# A nanobody against dihydroneopterin aldolase

The surface covered by this nanobody lay on dihydroneopterin aldolase from a Verrucomicrobiota bacterium and was built from two stretches of the chain. One ran from a loop through a short, acidic helix into a strand, and the other was the hydrophobic end of a strand with the loop that followed it. All structures and outcomes described here were predicted by computation, and none was measured.

Target sequence: MSELENDLIEIKGLGVASRMGVPDDERAVAQRLELDVWMWPERGFLGLGDELGGTVDYGAVAERCREVAGERERRLIETLAEEVAEVLLAGWRLRAVRVTVRKFILADCGSVAVTVERGAGSRESR

Starting nanobody: QVQLQESGGGLVQPGGSLRLSCAASGFTSGINIYGWFRQAPGKEREFVAASWLIVPFTNYADSVKGRFTISTDNAKNTVYLQMNSLNSGDTAVYYCAAWVYVAGGGYYGGLRAYWGQGTQVTVSS

A model of the two together, with the target as the first chain:
């Protein structure tokens, strides 16, 4: 158990507007998706000294997620999840992220969702 | 048979108001989204407003925000567009649309749009 190394910032239920879906008709109107984002910062919370400079601005993260979701059409929620993870790892000092994208398309279930997990090193490996 | 029927269009003076209605019939599964689009002569059809029914969410084109209000009466399978403070730029044929989930048959399922025939709104001084 390394609680300082496992410190986590979590955004749950972030609403975004996105033109999403395989059929052209589906992308003709923005639909509401929800994102959950888990961020493991490079440094834990101990030693921050109650200062903003050492932590992740989760308000800025939320806004960036909304921008990514809304800036272009996509066919697959998998693609949005991958792109959000990539943007967060590039823009903040994070060891890892987990991103869930929820789509509310089936009336008889709560949602359909995909989840990606990516670490800072995994993206550079091929 | 799936049908969307608009009503409430007409001629109105600048600054006036109209309320459009659209009755949906023949849908056997729930409607996910109601929408209003419009098309002026010589222009492409453009988005006006949408209302998502599974989780509350409304969205408006910037040009109508604050002036138009979309609403629904699910008991009547009807969507409305209240249009206030109308100006000449609002002159168009207004189309009702509904999105319904259709299974994909080997691909992802998705939403399919069904469209009404349109109702003319003319704002004229």
């Amino acid at each position: 158990m390394s609680e300082l190394e496992n410190d986590l910032i979590e955004i749950k239920g972030l609403g975004v507007a996105s033109r999403m879906g395989v059929p052209d008709d589906e992308r003709a109107v923005a639909q509401r998706l929800e994102l959950d984002v888990w961020m493991w910062p490079e440094r834990g919370f101990l030693g921050l000294g109650d200062e903003l400079g050492g932590t992740v601005d989760y308000g800025a993260v939320a806004e960036r997620c909304r921008e990514v979701a809304g800036e272009r059409e996509r066919r697959l929620i998998e693609t949005l999840a991958e792109e959000v993870a990539e943007v967060l790892l590039a823009g903040w000092r994070l060891r890892a992220v987990r991103v869930t994208v929820r789509k509310f398309i089936l009336a008889d279930c709560g949602s359909v969702a995909v989840t990606v997990e990516r670490g800072a090193g995994s993206r550079e490996s091929r | 048979q799936v049908q969307l029927q608009e009503s409430g269009g007409g001629l109105v003076q600048p600054g006036g108001s109209l309320r459009l209605s659209c009755a949906a019939s023949g849908f056997t599964s729930g409607i996910n989204i109601y929408g209003w689009f419009r098309q002026a002569p010589g222009k492409e059809r453009e988005f006006v407003a949408a209302s998502w029914l599974i989780v509350p969410f409304t969205n408006y084109a910037d040009s109508v925000k604050g002036r138009f209000t979309i609403s629904t009466d699910n008991a009547k399978n009807t969507v409305y567009l209240q249009m206030n403070s109308l100006n000449s730029g609002d002159t168009a044929v207004y189309y009702c649309a509904a999105w319904v989930y259709v299974a994909g048959g080997g691909y992802y399922g998705g939403l399919r749009a069904y469209w009404g025939q349109g109702t003319q709104v003319t704002v004229s001084s």

Residues were numbered sequentially along each chain, not by an antibody scheme. At the start, the binder's CDR2 lay on target Q31, R32 and F104, while N32 in CDR1 hydrogen-bonded to the backbone of target I105. CDR3 reached target V22, P23, D25, E26, V29, L76, E78, I105 and L106. Every change was made in the binder, and each mutant was compared with the parent sequence, meaning the best design up to that point.

## The target's strands and the loop at V29

F57W ranked better than the starting nanobody. In CDR2, phenylalanine had packed against target Q31 and R32, and tryptophan kept both while extending to A17 and A30. Alanines leave room for a broad ring to lie close to the backbone, so the gain probably came from covering more of this surface. W57 was carried forward in the parent sequence.

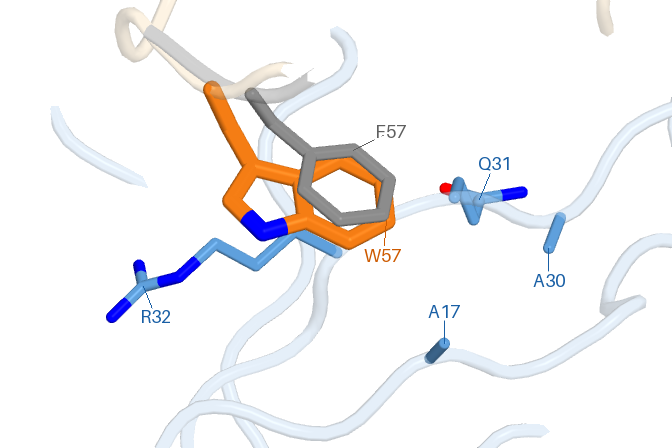
F57W beside target A17, A30, Q31 and R32, with the old side chain in gray, the new one in orange and target residues in blue. In every panel, a dashed line is a polar contact in that particular model; only those that persist from model to model count as bonds in the text.

I33E/A50I/Y108K was far less likely to bind, by the model, and was dropped. Its new contacts looked reasonable: I50 in CDR2 and framework F37 packed on target V29, and K108 in CDR3 traded the tyrosine's contact with target V22 for a salt bridge to E78. In CDR1, E33 grazed V29, as isoleucine had, and also A30. A carboxylate beside these nonpolar residues, or crowding around V29, may have been costly, but the three changes could not be separated.

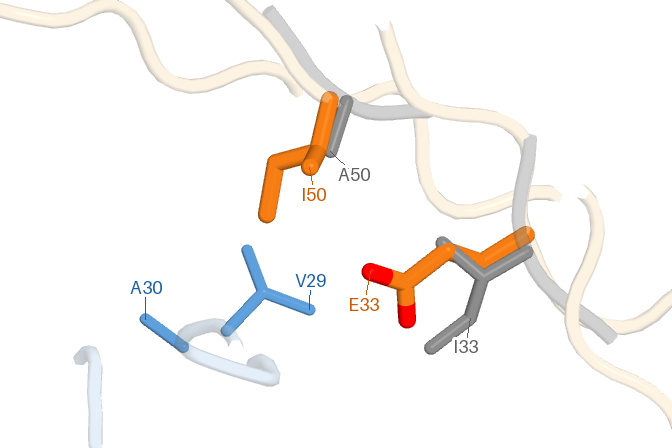
A50I and I33E near target V29 and A30.

## CDR3 against the helix and its neighbouring loops

With Y101L, predicted binding was sharply reduced. Leucine packed on target I105 and L106 just as tyrosine had, so the contacts alone did not explain the loss. The tyrosine's shape, reach or hydroxyl may have supplied something that a smaller aliphatic side chain could not. Y101 stayed.

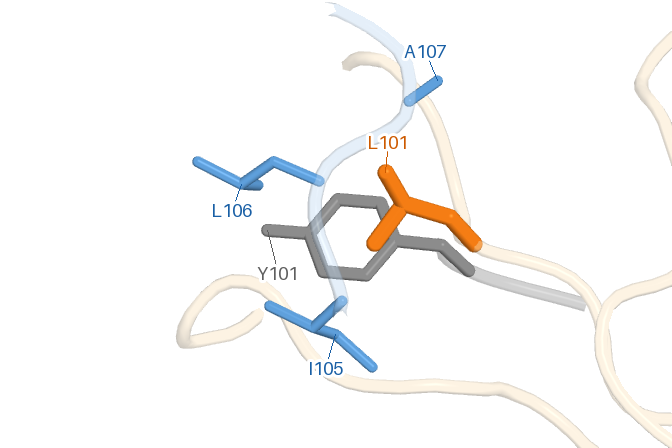
Y101L against target I105, L106 and A107.

R112H left predicted binding about the same. Arginine had only brushed target D25, whereas histidine packed on P23. Rings sit well against proline, but the exchange brought no clear benefit, and the parent sequence kept its arginine.

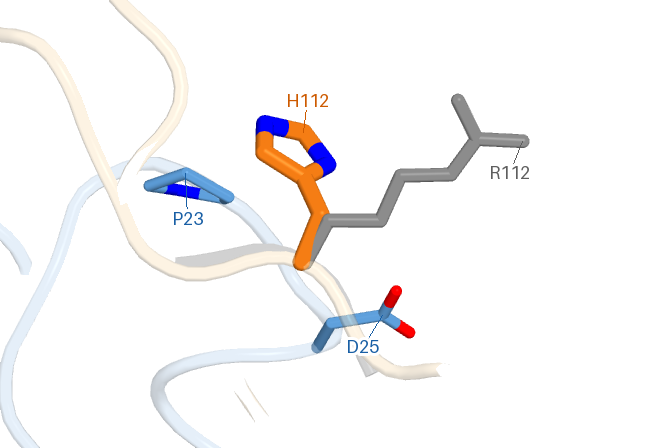
R112H beside target P23 and D25.

W99Y/Y101F/L111A ranked far worse, and the model could not place it reliably on the target. In the parent sequence, W99 hydrogen-bonded to the backbone of target D25 and packed on V29, while Y101 covered I105 and L106. L111 packed on target E26 and I105 and bonded to E26 through its own backbone. Shrinking all three side chains probably weakened the middle of the interface, though no one change could be blamed.

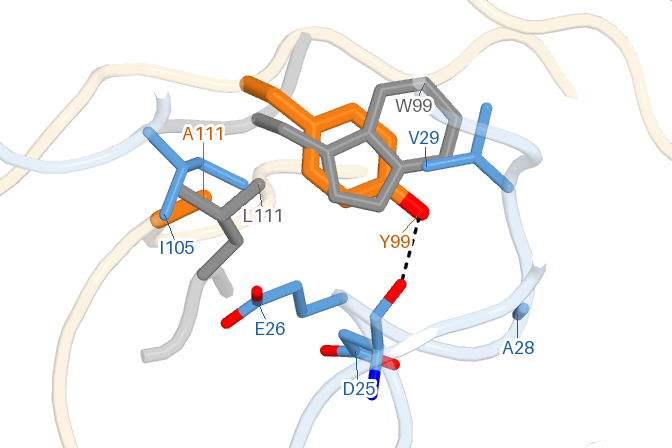
W99Y and L111A with target D25, E26, A28, V29 and I105.

N32E/Y101T/A113H also ranked far below the parent sequence and had no dependable pose. It replaced the amide that bonded to the backbone of target I105, the ring that lay on I105 and L106, and the small residue that packed on D25 and bonded to it through the main chain. Given the leucine result, losing Y101 was a plausible cause, but the other changes may have contributed.

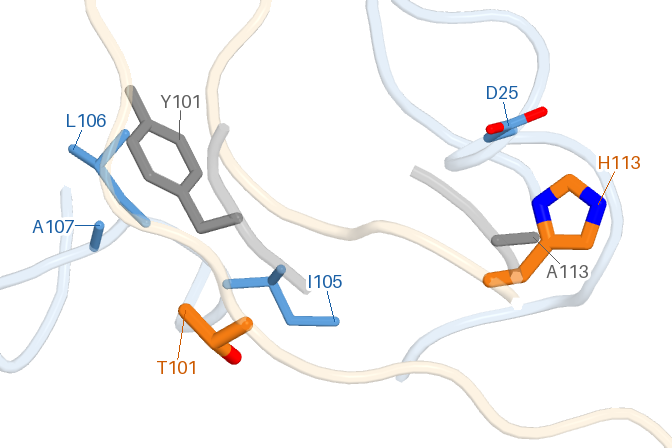
A113H and Y101T with target D25, I105, L106 and A107.

G110I was predicted to destabilize the complex severely. The glycine had made only glancing contact with target P23, E26 and I105, yet with isoleucine there the binder had no convincing placement. Either there was no room for a side chain, or CDR3 needed a backbone conformation that glycine adopts most easily.

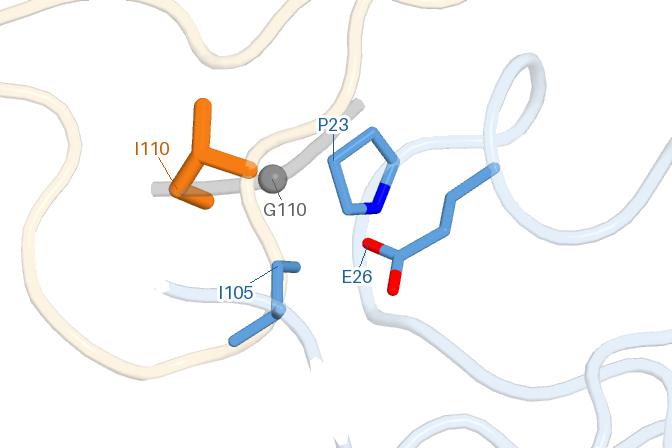
G110I among target P23, E26 and I105.

## CDR2 and the CDR3 stretch facing P23 and E26

For N59P, predicted binding was essentially unchanged. This CDR2 asparagine had skimmed target A30, and proline made no persistent contact. Tolerance of so restrictive a residue suggested that the position contributed little. The change was not kept.

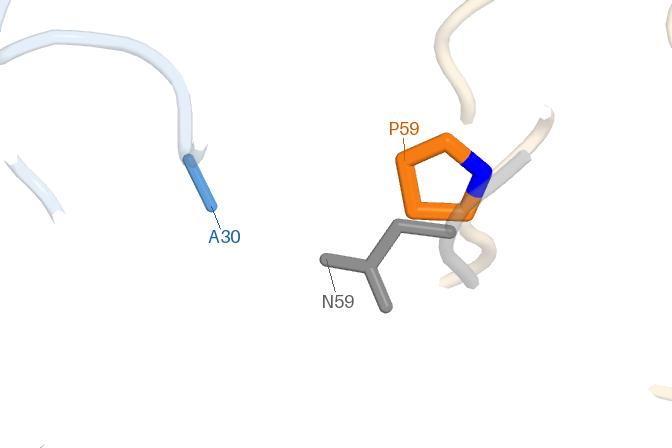
N59P near target A30.

By the model, W52R/G109S/L111P was much less likely to bind, and its position on the target was uncertain. W52 had packed on target Q31, G109 had lightly touched P23, and L111 had lain against E26 and I105. Proline lacks the backbone NH that can donate a hydrogen bond to E26, and arginine put a charge in place of a packing ring. Either could have hurt, as could losing the glycine's flexibility.

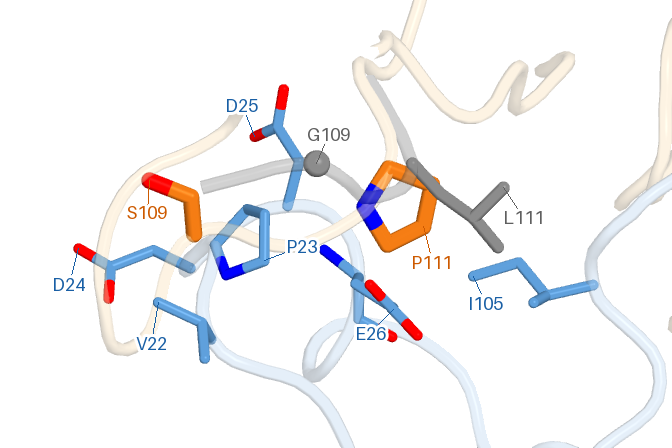
L111P and G109S laid onto the parent sequence's pose, with target V22, P23, D24, D25, E26 and I105.

L111F ranked worse, though less dramatically. Phenylalanine still packed on target E26 and I105, but the hydrogen bond from the binder's backbone to E26 was gone. The larger ring probably nudged the main chain out of position, an example of a side chain affecting a bond it does not itself make. Leucine was retained.

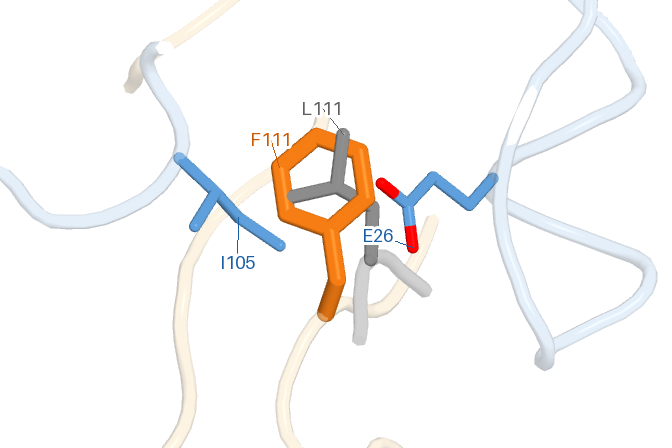
L111F against target E26 and I105.

R112Y ranked level with the parent sequence and was not adopted. Like histidine, tyrosine exchanged a faint contact with target D25 for packing on P23, and framework F47 also came to rest on target V29. With three quite different side chains ranking alike, position 112 appeared permissive.

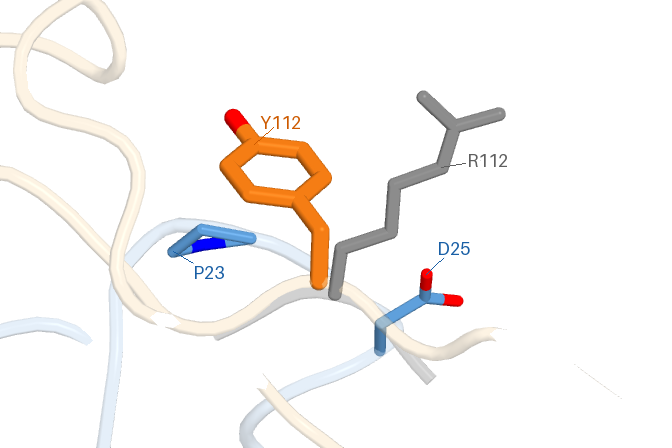
R112Y beside target P23 and D25.

## CDR1, CDR3 and the surface from P23 to I105

N32Q made no real difference to predicted binding. Glutamine preserved the hydrogen bond to the backbone of target I105, suggesting that the amide mattered more than the length of the side chain. The parent sequence kept N32.

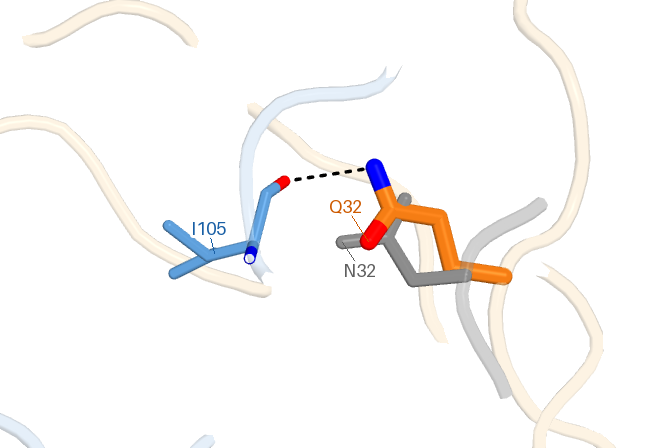
N32Q beside target I105.

Y108D/R112H/A113V was predicted to stabilize the complex. D108 only grazed target V22 and P23, giving up the tyrosine's packing on V22, and H112 packed on P23. V113 kept the alanine's backbone hydrogen bond and packing with target D25, while L111 gained a backbone-to-backbone bond with E26. CDR3 seemed to have settled more closely against the helix. Since R112H alone had been neutral, the gain probably involved one of the other changes or the combination. All three joined W57 in the parent sequence.

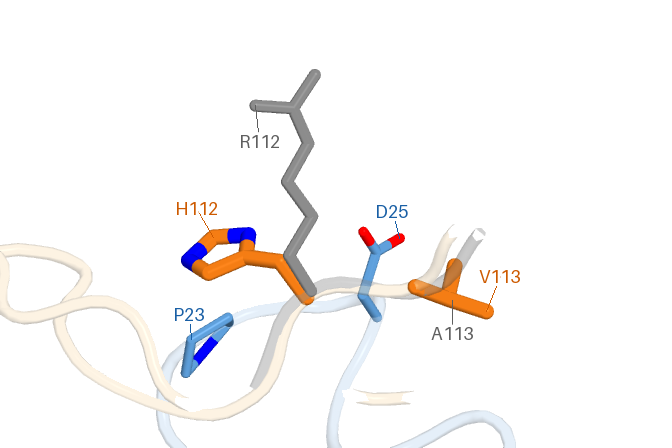
A113V and R112H beside target P23 and D25.

Y101L, tried on this new parent sequence, again ranked far worse. Leucine still reached target I105 and L106, and H112 gained a hydrogen bond to D25. However, I54 in CDR2 lost its packing on target F104 and I105, and L111 lost its backbone-to-backbone bond with E26. The tyrosine may therefore have helped to hold neighbouring parts of the binder in place.

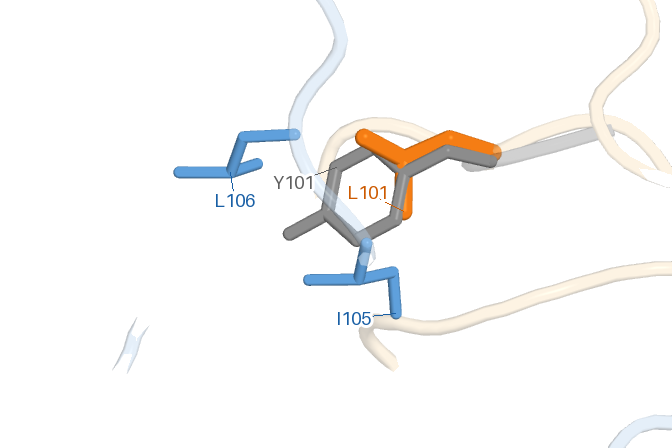
Y101L against target I105 and L106.

G110A greatly reduced predicted binding. Alanine brushed target P23, E26 and I105 as glycine had, and V55 picked up packing on target R32. But L111 lost its hydrogen bonding to E26, and I54 came away from I105. A single methyl group was apparently enough to disturb the backbone next door.

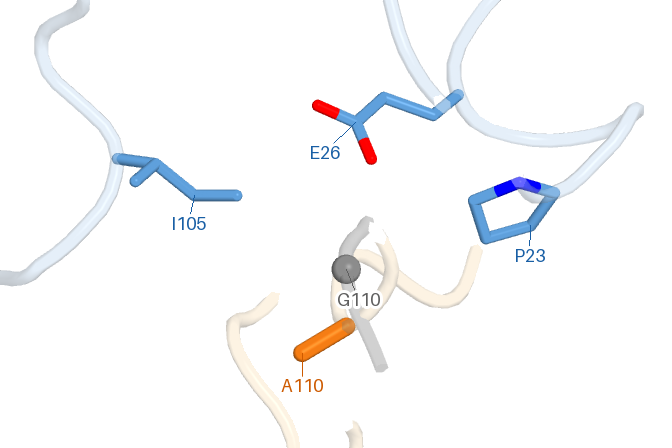
G110A among target P23, E26 and I105.

N32D was predicted to destabilize the complex markedly. Aspartate matches asparagine in size but has no side-chain NH to donate, and the bond to the backbone of target I105 disappeared. I54 lost target F104 and I105, and W57 lost A30, although W99 gained A28. Together with the tolerated glutamine and the poorly ranked mutant containing glutamate, this pointed to a preference for a neutral donor over an acid.

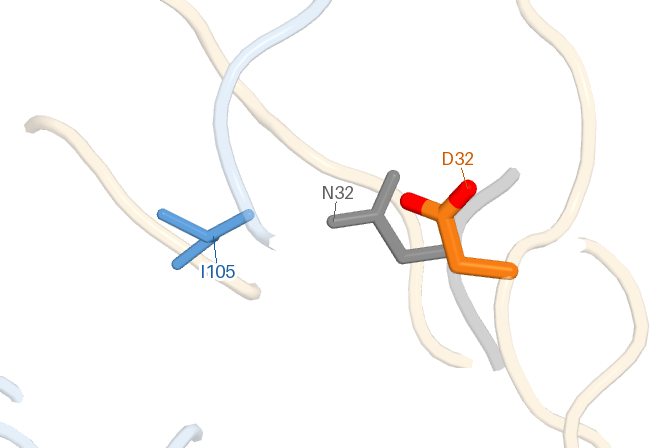
N32D beside target I105.

G110D ranked far below the parent sequence. Aspartate packed on target P23, but L111 lost its backbone-to-backbone bond with E26, and I54 left F104 and I105. Repulsion from E26 may have added to the cost. Because uncharged alanine and isoleucine had also fared badly, the simpler inference was that this position needed glycine.

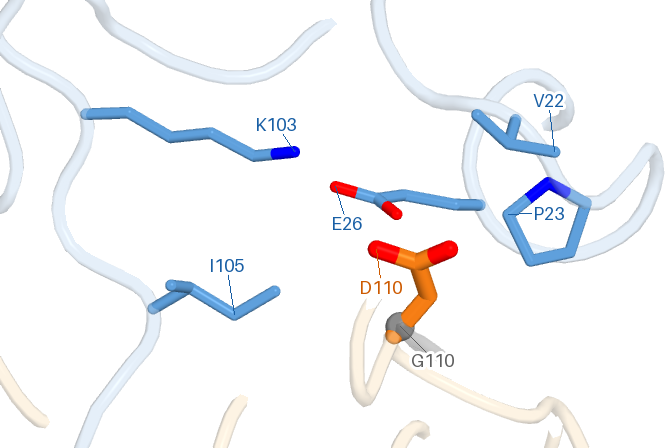
G110D with target V22, P23, E26, K103 and I105.

I33A improved predicted binding and was kept. Isoleucine had made only slight contact with target V29, and alanine made no lasting contact at all, but W52 now packed on V29. Removing bulk may have let the tryptophan settle there. I54 lost target F104 here too, so that loss by itself was unlikely to explain the earlier poor rankings.

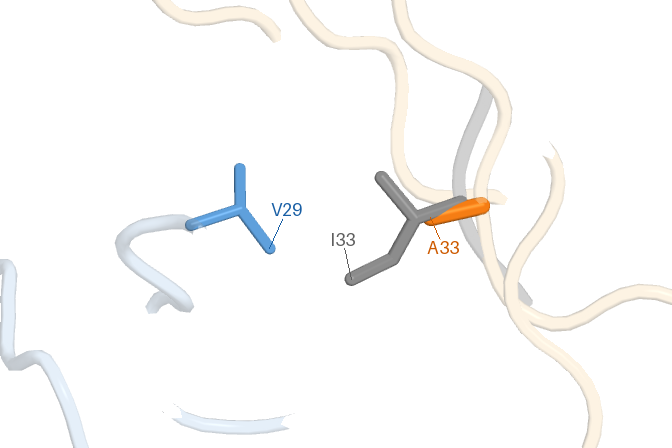
I33A near target V29.

## The interface as a whole

The best design carried I33A/F57W/Y108D/R112H/A113V. It ranked far better than the starting nanobody, and its interface was predicted with confidence.

Its sequence: QVQLQESGGGLVQPGGSLRLSCAASGFTSGINAYGWFRQAPGKEREFVAASWLIVPWTNYADSVKGRFTISTDNAKNTVYLQMNSLNSGDTAVYYCAAWVYVAGGGYDGGLHVYWGQGTQVTVSS

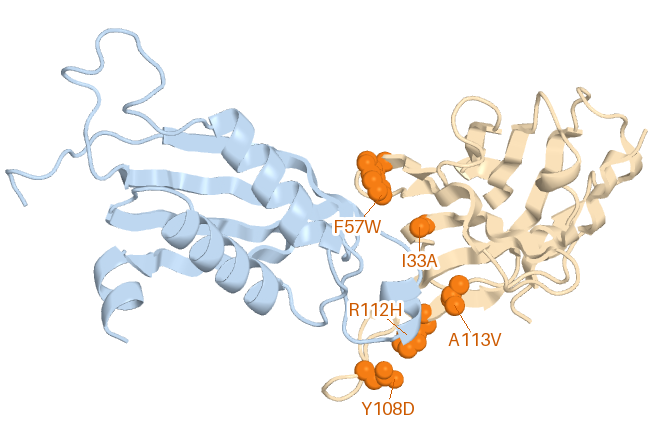
The whole final complex, with the target in pale blue, the binder in pale orange and the side chains that differ from the start as orange spheres.

The predictions favored large aromatic side chains over the target's V29 to R32 stretch. Binder F47, W52 and W99 gathered around V29, W52 also bonded to the backbone of A30, and W57 spread across A17, A30, Q31 and R32. On the target's hydrophobic F104 to A107 segment, binder I54, V55 and Y101 supplied the packing, with tyrosine strongly preferred to leucine at 101.

At the acidic helix, the favored design relied on hydrogen bonds involving backbone atoms. Binder W99 and V113 engaged target D25, and L111 engaged E26. This arrangement went with glycine at 110 and with leucine in preference to phenylalanine at 111. Elsewhere in the binder, the predictions favored a small residue at 33 and an amide at 32, although the latter's bond to target I105 was not among the best design's main contacts. Positions 59 and 112 tolerated the changes tried, and 108 did not need its ring in the favored combination.

The changes to avoid were any side chain at 110, an acid at 32, a smaller aliphatic residue at 101, and anything that pulled the backbone of 111 away from target E26.